# Fitting a minibinder to a SprT-like domain

The binder covers a surface of helices, strands and connecting loops on a SprT-like domain-containing protein from Bacteria candidate phyla. Every structure and binding effect here comes from computation, not experiment.

Target sequence: MSDILDPRHEALVAHLFTRACMVLGMPGFELRPLRRRVRGVGKLHSYKLGYTKLGEKRVTVDLYTPRTMKPRKLDAILRVICHEFAHHQAPPRVYRHGFRLVRMAHHPPFWMQYKKNVAALVRDESLGRYFSAPTP

Starting minibinder, 65 residues: QTEEEEEELEQSVGRAFHENYGSLRPESPAFRRGLRRIAREHGVPVEYAREALRSYVFWWRLLNQ

Predicted structure:
């Protein structure tokens, strides 16, 4: 049996993810906790806390801090979920630059959608309690 | 180009800008010159470099929570 570092944390996140899908109109999506090697891992080389692939109804999120492996704040996890859902809602666009085409996933419409997603979760009675006030 | 190559390009652009010009006041003349330099060096539009920096900062801030 694999040991989950914090089963209560993971169960809570799964519950919040289900609510987030309902609020954002993303039916059929699943949450996949990112699994990292804790012991024996030298340096962490990736700074991404989550990812998704277009064409798959799955969001992968790192539920723990990279150095100390403590439960990541729910505020941060919910923001990652909003970020990954925005990729499905405002897909990448292709731009011309000279003689080449550049595919841009984090274009301005993506960031507008991300902000809309965060605002929707903040307004939700169940999820809003987990958001800290943004620091300017 | 593959999704992995696109992600690597974006990360490289954002990291390069942040490491070299990240302390500059946003939208100052020096900051804008830095964006143009990084964009030119990586063969991307300036707006791409701006959004790549925004993405890098987004993840950087979440990592430090």
């Amino acid at each position: 049996m694999s040991d989950i570092l914090d089963p209560r944390h993971e169960a809570l996140v799964a519950h919040l993810f289900t609510r987030a899908c309902m609020v954002l109109g993303m039916p059929g999506f699943e949450l996949r906790p990112l699994r990292r090697r804790v012991r024996g891992v030298g340096k962490l080389h990736s700074y991404k806390l989550g990812y998704t692939k277009l064409g798959e109804k799955r969001v992968t999120v790192d539920l723990y801090t990279p150095r100390t492996m403590k439960p990541r704040k729910l505020d941060a996890i919910l923001r990652v979920i909003c970020h990954e859902f925005a990729h499905h809602q405002a897909p990448p666009r292709v731009y011309r630059h000279g003689f080449r085409l550049v595919r841009m996933a984090h274009h301005p419409p993506f960031w507008m959608q991300y902000k809309k997603n965060v605002a929707a979760l903040v307004r939700d009675e169940s999820l809003g309690r987990y958001f800290s006030a943004p620091t300017p | 180009q593959t999704e992995e190559e696109e992600e690597e390009l974006e990360q490289s652009v954002g990291r390069a800008f942040h490491e070299n010009y990240g302390s500059l006041r946003p939208e100052s003349p020096a900051f804008r010159r830095g964006l143009r330099r990084i964009a030119r060096e990586h063969g991307v539009p300036v707006e791409y470099a701006r959004e790549a920096l925004r993405s890098y900062v987004f993840w950087w801030r979440l990592l430090n929570q």

Each round makes replacements in the reference, the best design so far. Residues belong to the binder unless marked as the target's.

## The target's histidines and their surroundings

Round 1. There is reason to expect that Q1W, R54I and S55H together weaken binding. On helix 3, S55 rests against target H106, while H55 hydrogen-bonds to target H83 and H106. I54 stays on target W111 and removes a positive charge near target K115, and the terminal W1 only grazes the target. These contacts do not explain the loss. The start remains the reference.

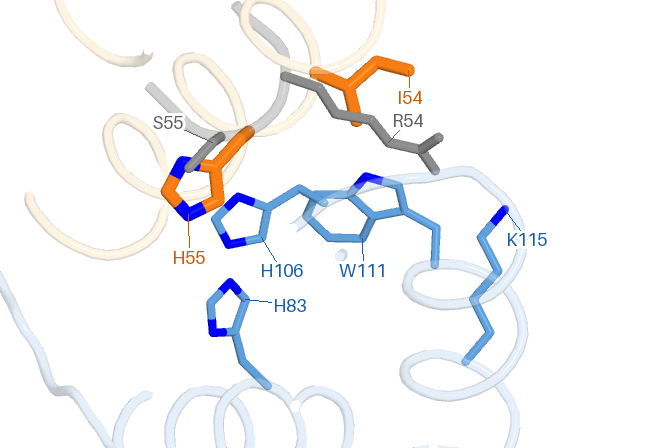
S55H and R54I beside target H83, H106, W111 and K115, with old side chains gray, new ones orange and target residues blue. Dashes in these pictures mark polar contacts in a single prediction; the discussion ignores those that don't recur across predictions.

Round 2. As I read the prediction, E10D, V44S and E51A are a loss for binding. On helix 3, E51 lies across target M104, H106 and P108 and hydrogen-bonds to target W111, a patch that alanine hardly reaches. On helix 1, D10 leaves target H106 for a salt bridge with target K48. Loop residue 44 loses a faint contact, and the binder shifts. Lost reach is a plausible cause.

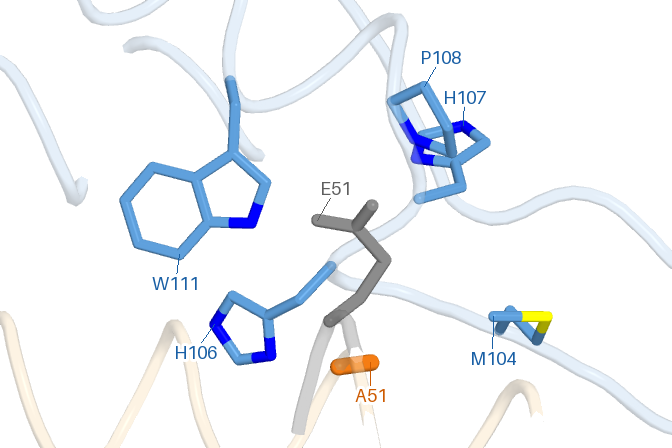
E51A with target M104, H106, P108 and W111.

Round 3. In this binder, Y48F, E51I and L62V reduce predicted binding. F48 keeps the tyrosine's place on target V102 and M104, but I51 retains only target H106, and V62, near the end of helix 3, only target L49. The shorter, branched side chains may cover too little, despite new contacts near the binder's N-terminus.

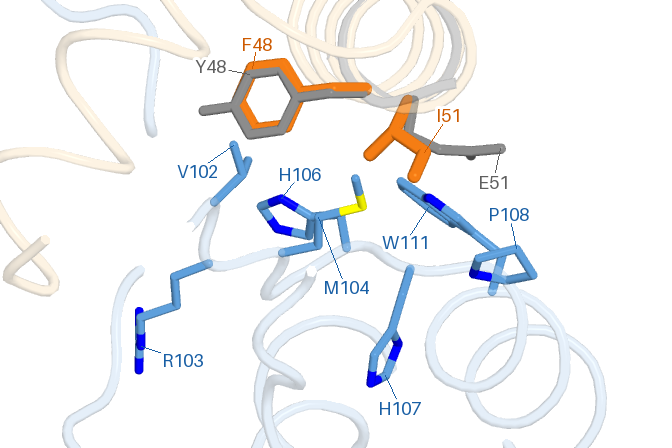
E51I and Y48F with target V102, M104, H106 and W111.

Round 4. With E6S, E7L and R54E, the modelled binder appears to hold the target less tightly. Helix 1 gives up its salt bridges, E6 to target R103 and E7 to target K48, although S6 hydrogen-bonds to that arginine's backbone. E54 merely brushes target W111. The missing charge pairs may be the cost.

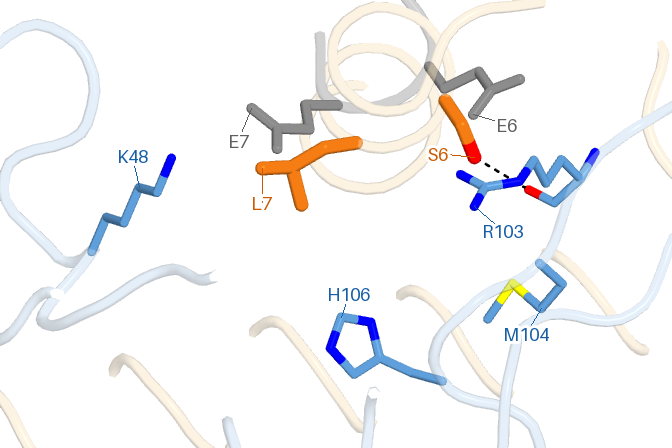
E6S and E7L with target K48 and R103.

Round 5. So, E10Y with R61Q versus the reference: the variant is predicted to bind more weakly. Y10 leans on target H106 without the glutamate's hydrogen bond, and S55 loses contact with the same histidine, perhaps because the ring disturbs the fit. Q61 adds only a glancing touch on target P136.

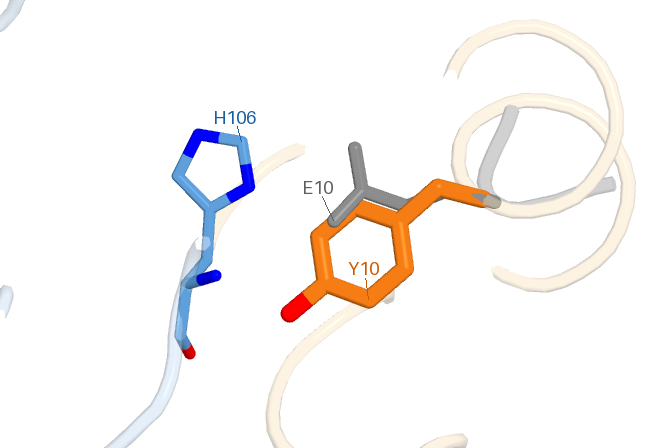
E10Y beside target H106.

Round 6. There is reason to expect that S55L, F58T and L62Y make binding far weaker. In the reference, F58 sits among target H83, W111 and Y114, S55 against target H106, and L62 against target L49 and A76. The variant cannot be placed reliably, so I can only suspect the lost ring at 58 or the added bulk on either side.

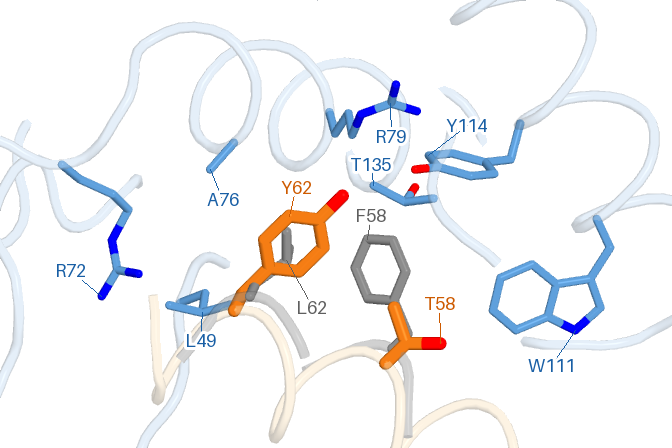
L62Y and F58T with target L49, A76, W111 and Y114.

Round 7. The way I see it, E10Y with E51D is a predicted loss. This time Y10 keeps the hydrogen bond to target H106. D51, a carbon shorter than glutamate, finds the backbone of target H107 but leaves target P108 and W111. Length again seems to matter at 51, though the tyrosine may share the blame.

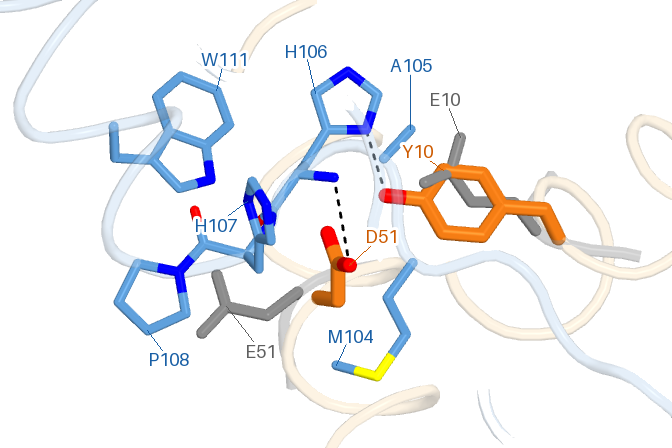
E51D and E10Y with target M104, H106, H107 and W111.

Round 8. In this binder, R54E and S55T boost computed binding. T55 keeps the serine's packing against target H106 and adds a hydrogen bond. E54 stays on target W111 and presumably relieves repulsion from target K115, although the same replacement does not rescue round 4. Farther along, L62 and L63 leave target L49, while the backbone at 63 and 65 hydrogen-bonds to target R72 and K73. Both replacements carry forward.

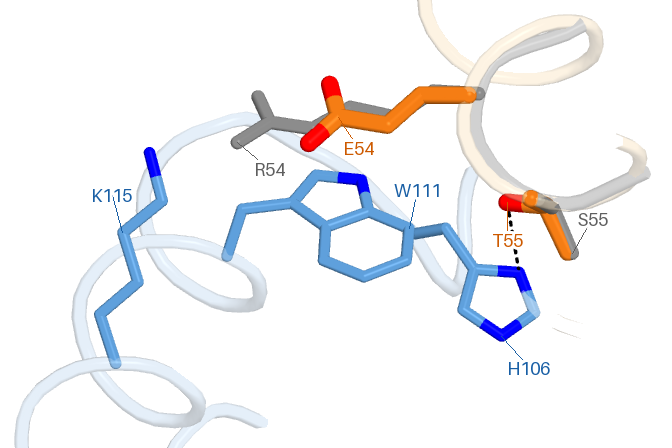
S55T and R54E with target H106, W111 and K115.

## The two ends of helix 3

Round 9. With L62D and Q65D, the binder is predicted to bind far less tightly. L62 nestles against target A76 and R79, whereas D62 only skims that region, and the backbone hydrogen bonds to target R72 and K73 disappear. A carboxylate is costly to strip of water and probably suits the nonpolar target L49, A76 and V80 poorly.

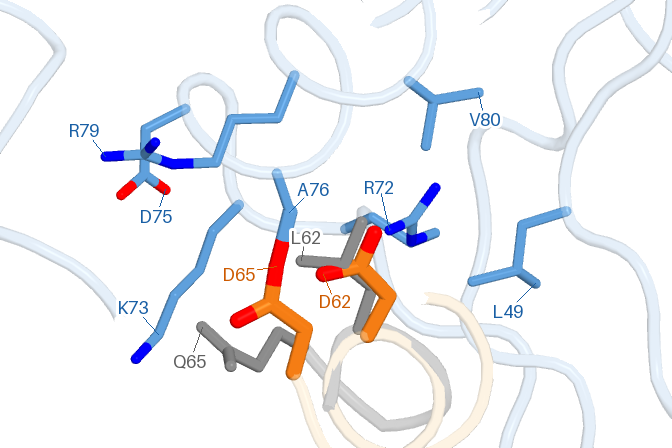
L62D and Q65D with target L49, R72, K73 and A76.

Round 10. So, E47L, E51Q and E54I versus the reference: the variant binds tighter in the model. E47 scarcely reaches target M104, but L47 settles onto target Y95, M104 and P108. Q51 keeps glutamate's length without its charge, spans target M104, H106, H107 and P108, and trades a hydrogen bond with target W111 for one with the backbone of target H106. I54 remains on target W111. The broader packing probably outweighs hydrogen bonds lost at 55, 63 and 65. All three replacements join the reference.

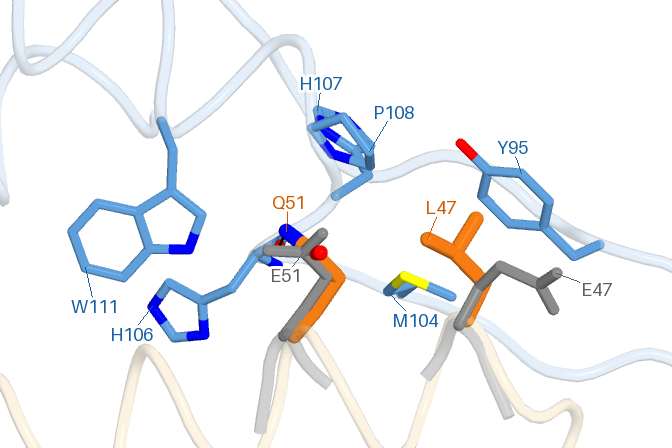
E51Q and E47L with target Y95, M104, H106 and P108.

Round 11. There is reason to expect that R15T, F58S and L62K weaken binding greatly. In the reference, R15 on helix 1 touches target H45, F58 meets the target's aromatic cluster, and L62 covers target L49 and A76. No dependable arrangement emerges for the variant. As in round 6, positions 58 and 62 change together, so their effects cannot be separated.

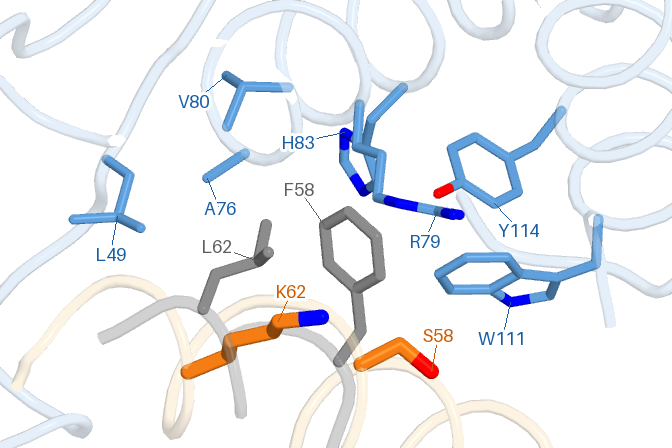
L62K and F58S, laid onto the earlier design's pose, with target L49, A76, H83, W111 and Y114.

## The binder loop along the target's strands

Round 12. As I read the model, G43D with I54V is a non-event for binding. D43 keeps the loop's backbone hydrogen bond to target R100, adds a salt bridge there, and hydrogen-bonds to target H97. V54 still meets target W111, while Q51 slips off target H107. The new polar contacts may do little more than replace water. The reference stands.

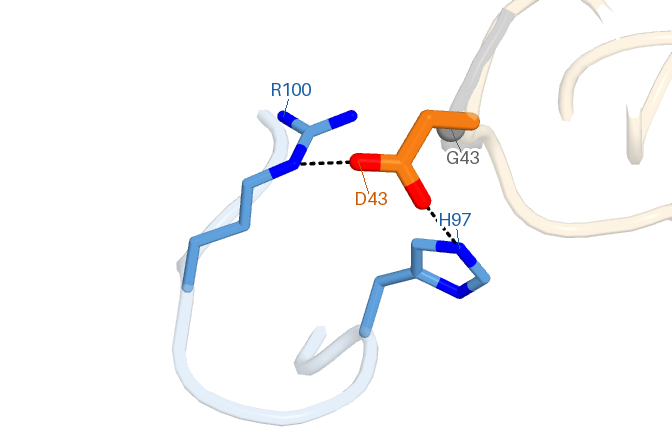
G43D beside target H97 and R100.

Round 13. In this binder, P45S and L47A leave predicted binding about the same. S45 keeps target H97 but loses target V102, and A47 gives up nearly all the leucine's packing. Hydrogen bonds gained at 11, 63 and 65 may compensate. The result cautions against crediting L47 alone for round 10, and neither replacement is kept.

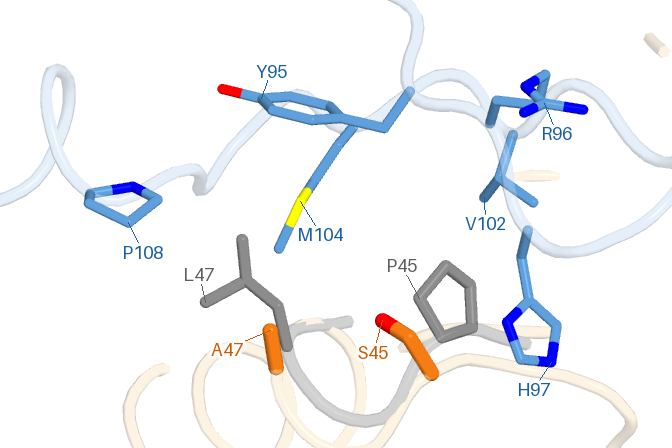
P45S and L47A with target Y95, H97, V102 and M104.

## The edges near the binder's termini

Round 14. With P45G, Y56L and L62I, the modelled binder appears to bind about as tightly. G45 sheds most of the proline's contact. On helix 3, L56 reaches target Y47, where tyrosine only grazes target L44, and I62 keeps the leucine's partners while also packing against target R72 and V80. Gains and losses may cancel, and the reference is unchanged.

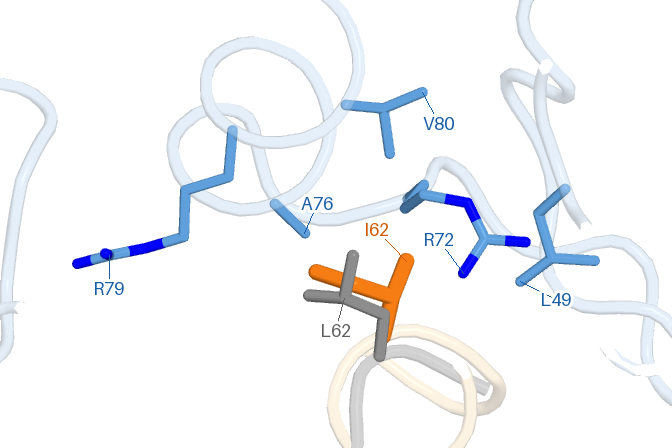
L62I with target L49, R72, A76 and V80.

Round 15. So, E6T, Y56F and L63R versus the reference: they are predicted to bind much the same. T6 loses the salt bridge to target R103, while F56 picks up target Y47. R63 exchanges the leucine's packing against target L44, Y47 and L49 for a hydrogen bond from its backbone to target R72. This looks like another even trade, and nothing carries forward.

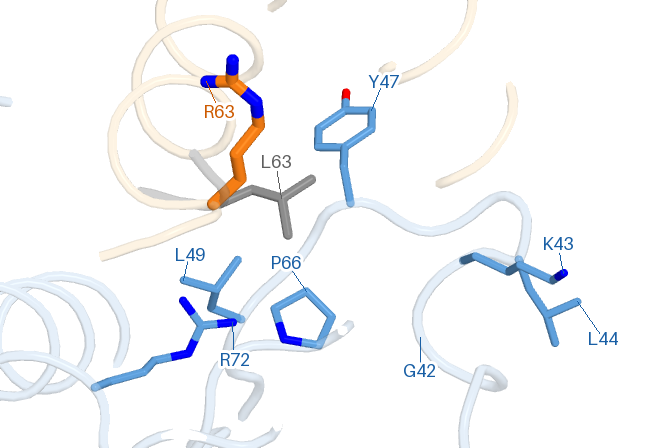
L63R with target L44, Y47, L49 and R72.

Round 16. There is reason to expect that G34A, Y48F and L63R strengthen binding. Here R63 leaves target L44 but stays along target Y47 and L49, hydrogen-bonding to that tyrosine's backbone. F48 holds target V102 and M104 as before, and Q1 and E3 gain target R103. A34 has no lasting target contact, though alanine may steady helix 2. Y48F and L63R have each appeared without a gain, so the credit stays with the set, which enters the reference.

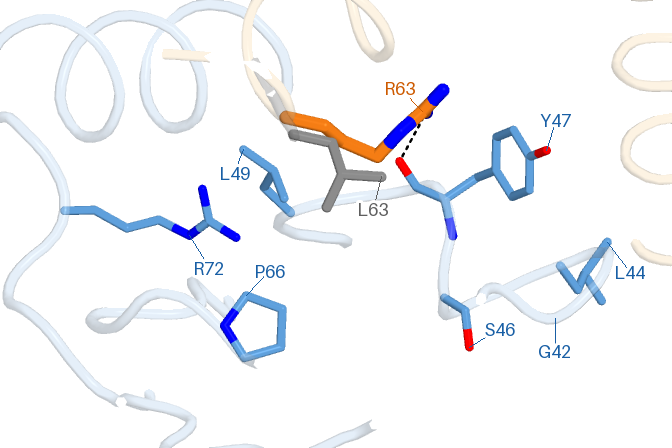
L63R with target L44, S46, Y47 and L49.

Round 17. The way I see it, E3K with Y56Q makes no real difference to predicted binding. K3 keeps the glutamate's packing against target R103 and hydrogen-bonds to the backbone of target T52, while position 56 stays unengaged. Gains at W59 and L62 may offset losses at E10 and R63. The reference holds.

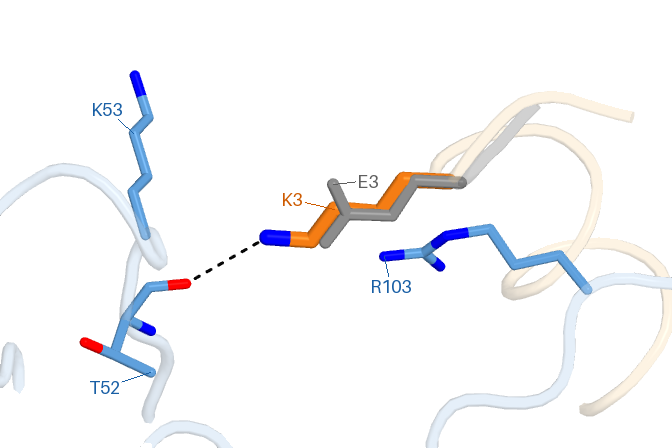
E3K with target T52, K53 and R103.

Round 18. In this binder, E3H, Q11M and R63I do not appreciably alter computed binding. H3 loosens from target R103, and M11 swaps a faint touch on target Y47 for packing against target L44. I63 loses the hydrogen bond to target Y47 but spreads over target G42, K43, L44 and Y47. This edge seems to accept several arrangements. None of the replacements is kept.

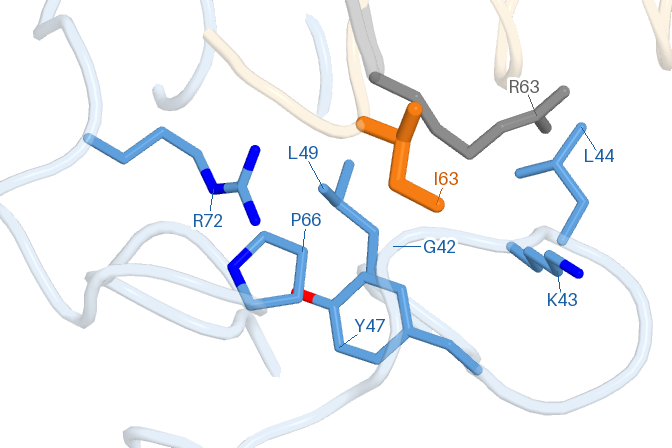
R63I with target G42, K43, L44 and Y47.

## The whole interface

The best design comes from round 16. It carries G34A, E47L, Y48F, E51Q, R54I, S55T and L63R, and is predicted to bind far better than the start, with a confidently modelled interface.

Final sequence: QTEEEEEELEQSVGRAFHENYGSLRPESPAFRRALRRIAREHGVPVLFARQALITYVFWWRLRNQ

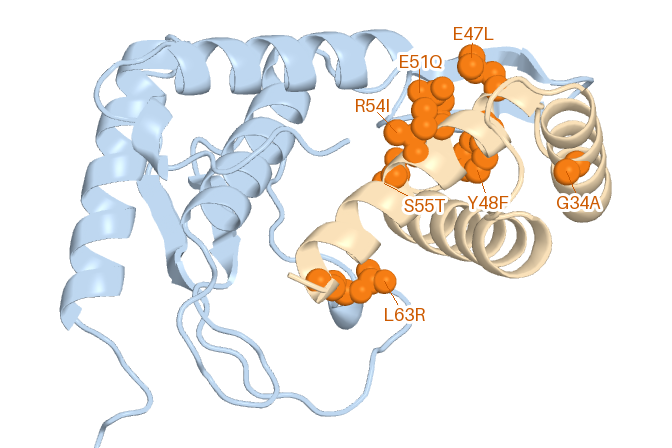
The final complex, with the target pale blue, the binder pale orange and side chains that differ from the start as orange spheres.

The predictions favor a largely nonpolar face on helix 3: a ring at 48 over target V102 and M104, F58 among target H83, W111 and Y114, and leucine or isoleucine at 62 against target L49 and A76. W59 sits on target L49, V80 and H83 but is never varied. Around target H106, they favor a long polar glutamine at 51, a compact threonine at 55 and glutamate at 10. E6 and E7 supply partners for target R103 and K48, and isoleucine or valine serves at 54. Positions 3, 43, 45, 47, 56 and 63 look more forgiving.

The predictions disfavor shortening 51, placing tyrosine at 10, and dropping the helix 1 salt bridges together. The largest predicted losses all put a charge or a bulky ring at 62, sometimes with the ring at 58 removed. Because the replacements come in groups, each of these preferences remains an inference.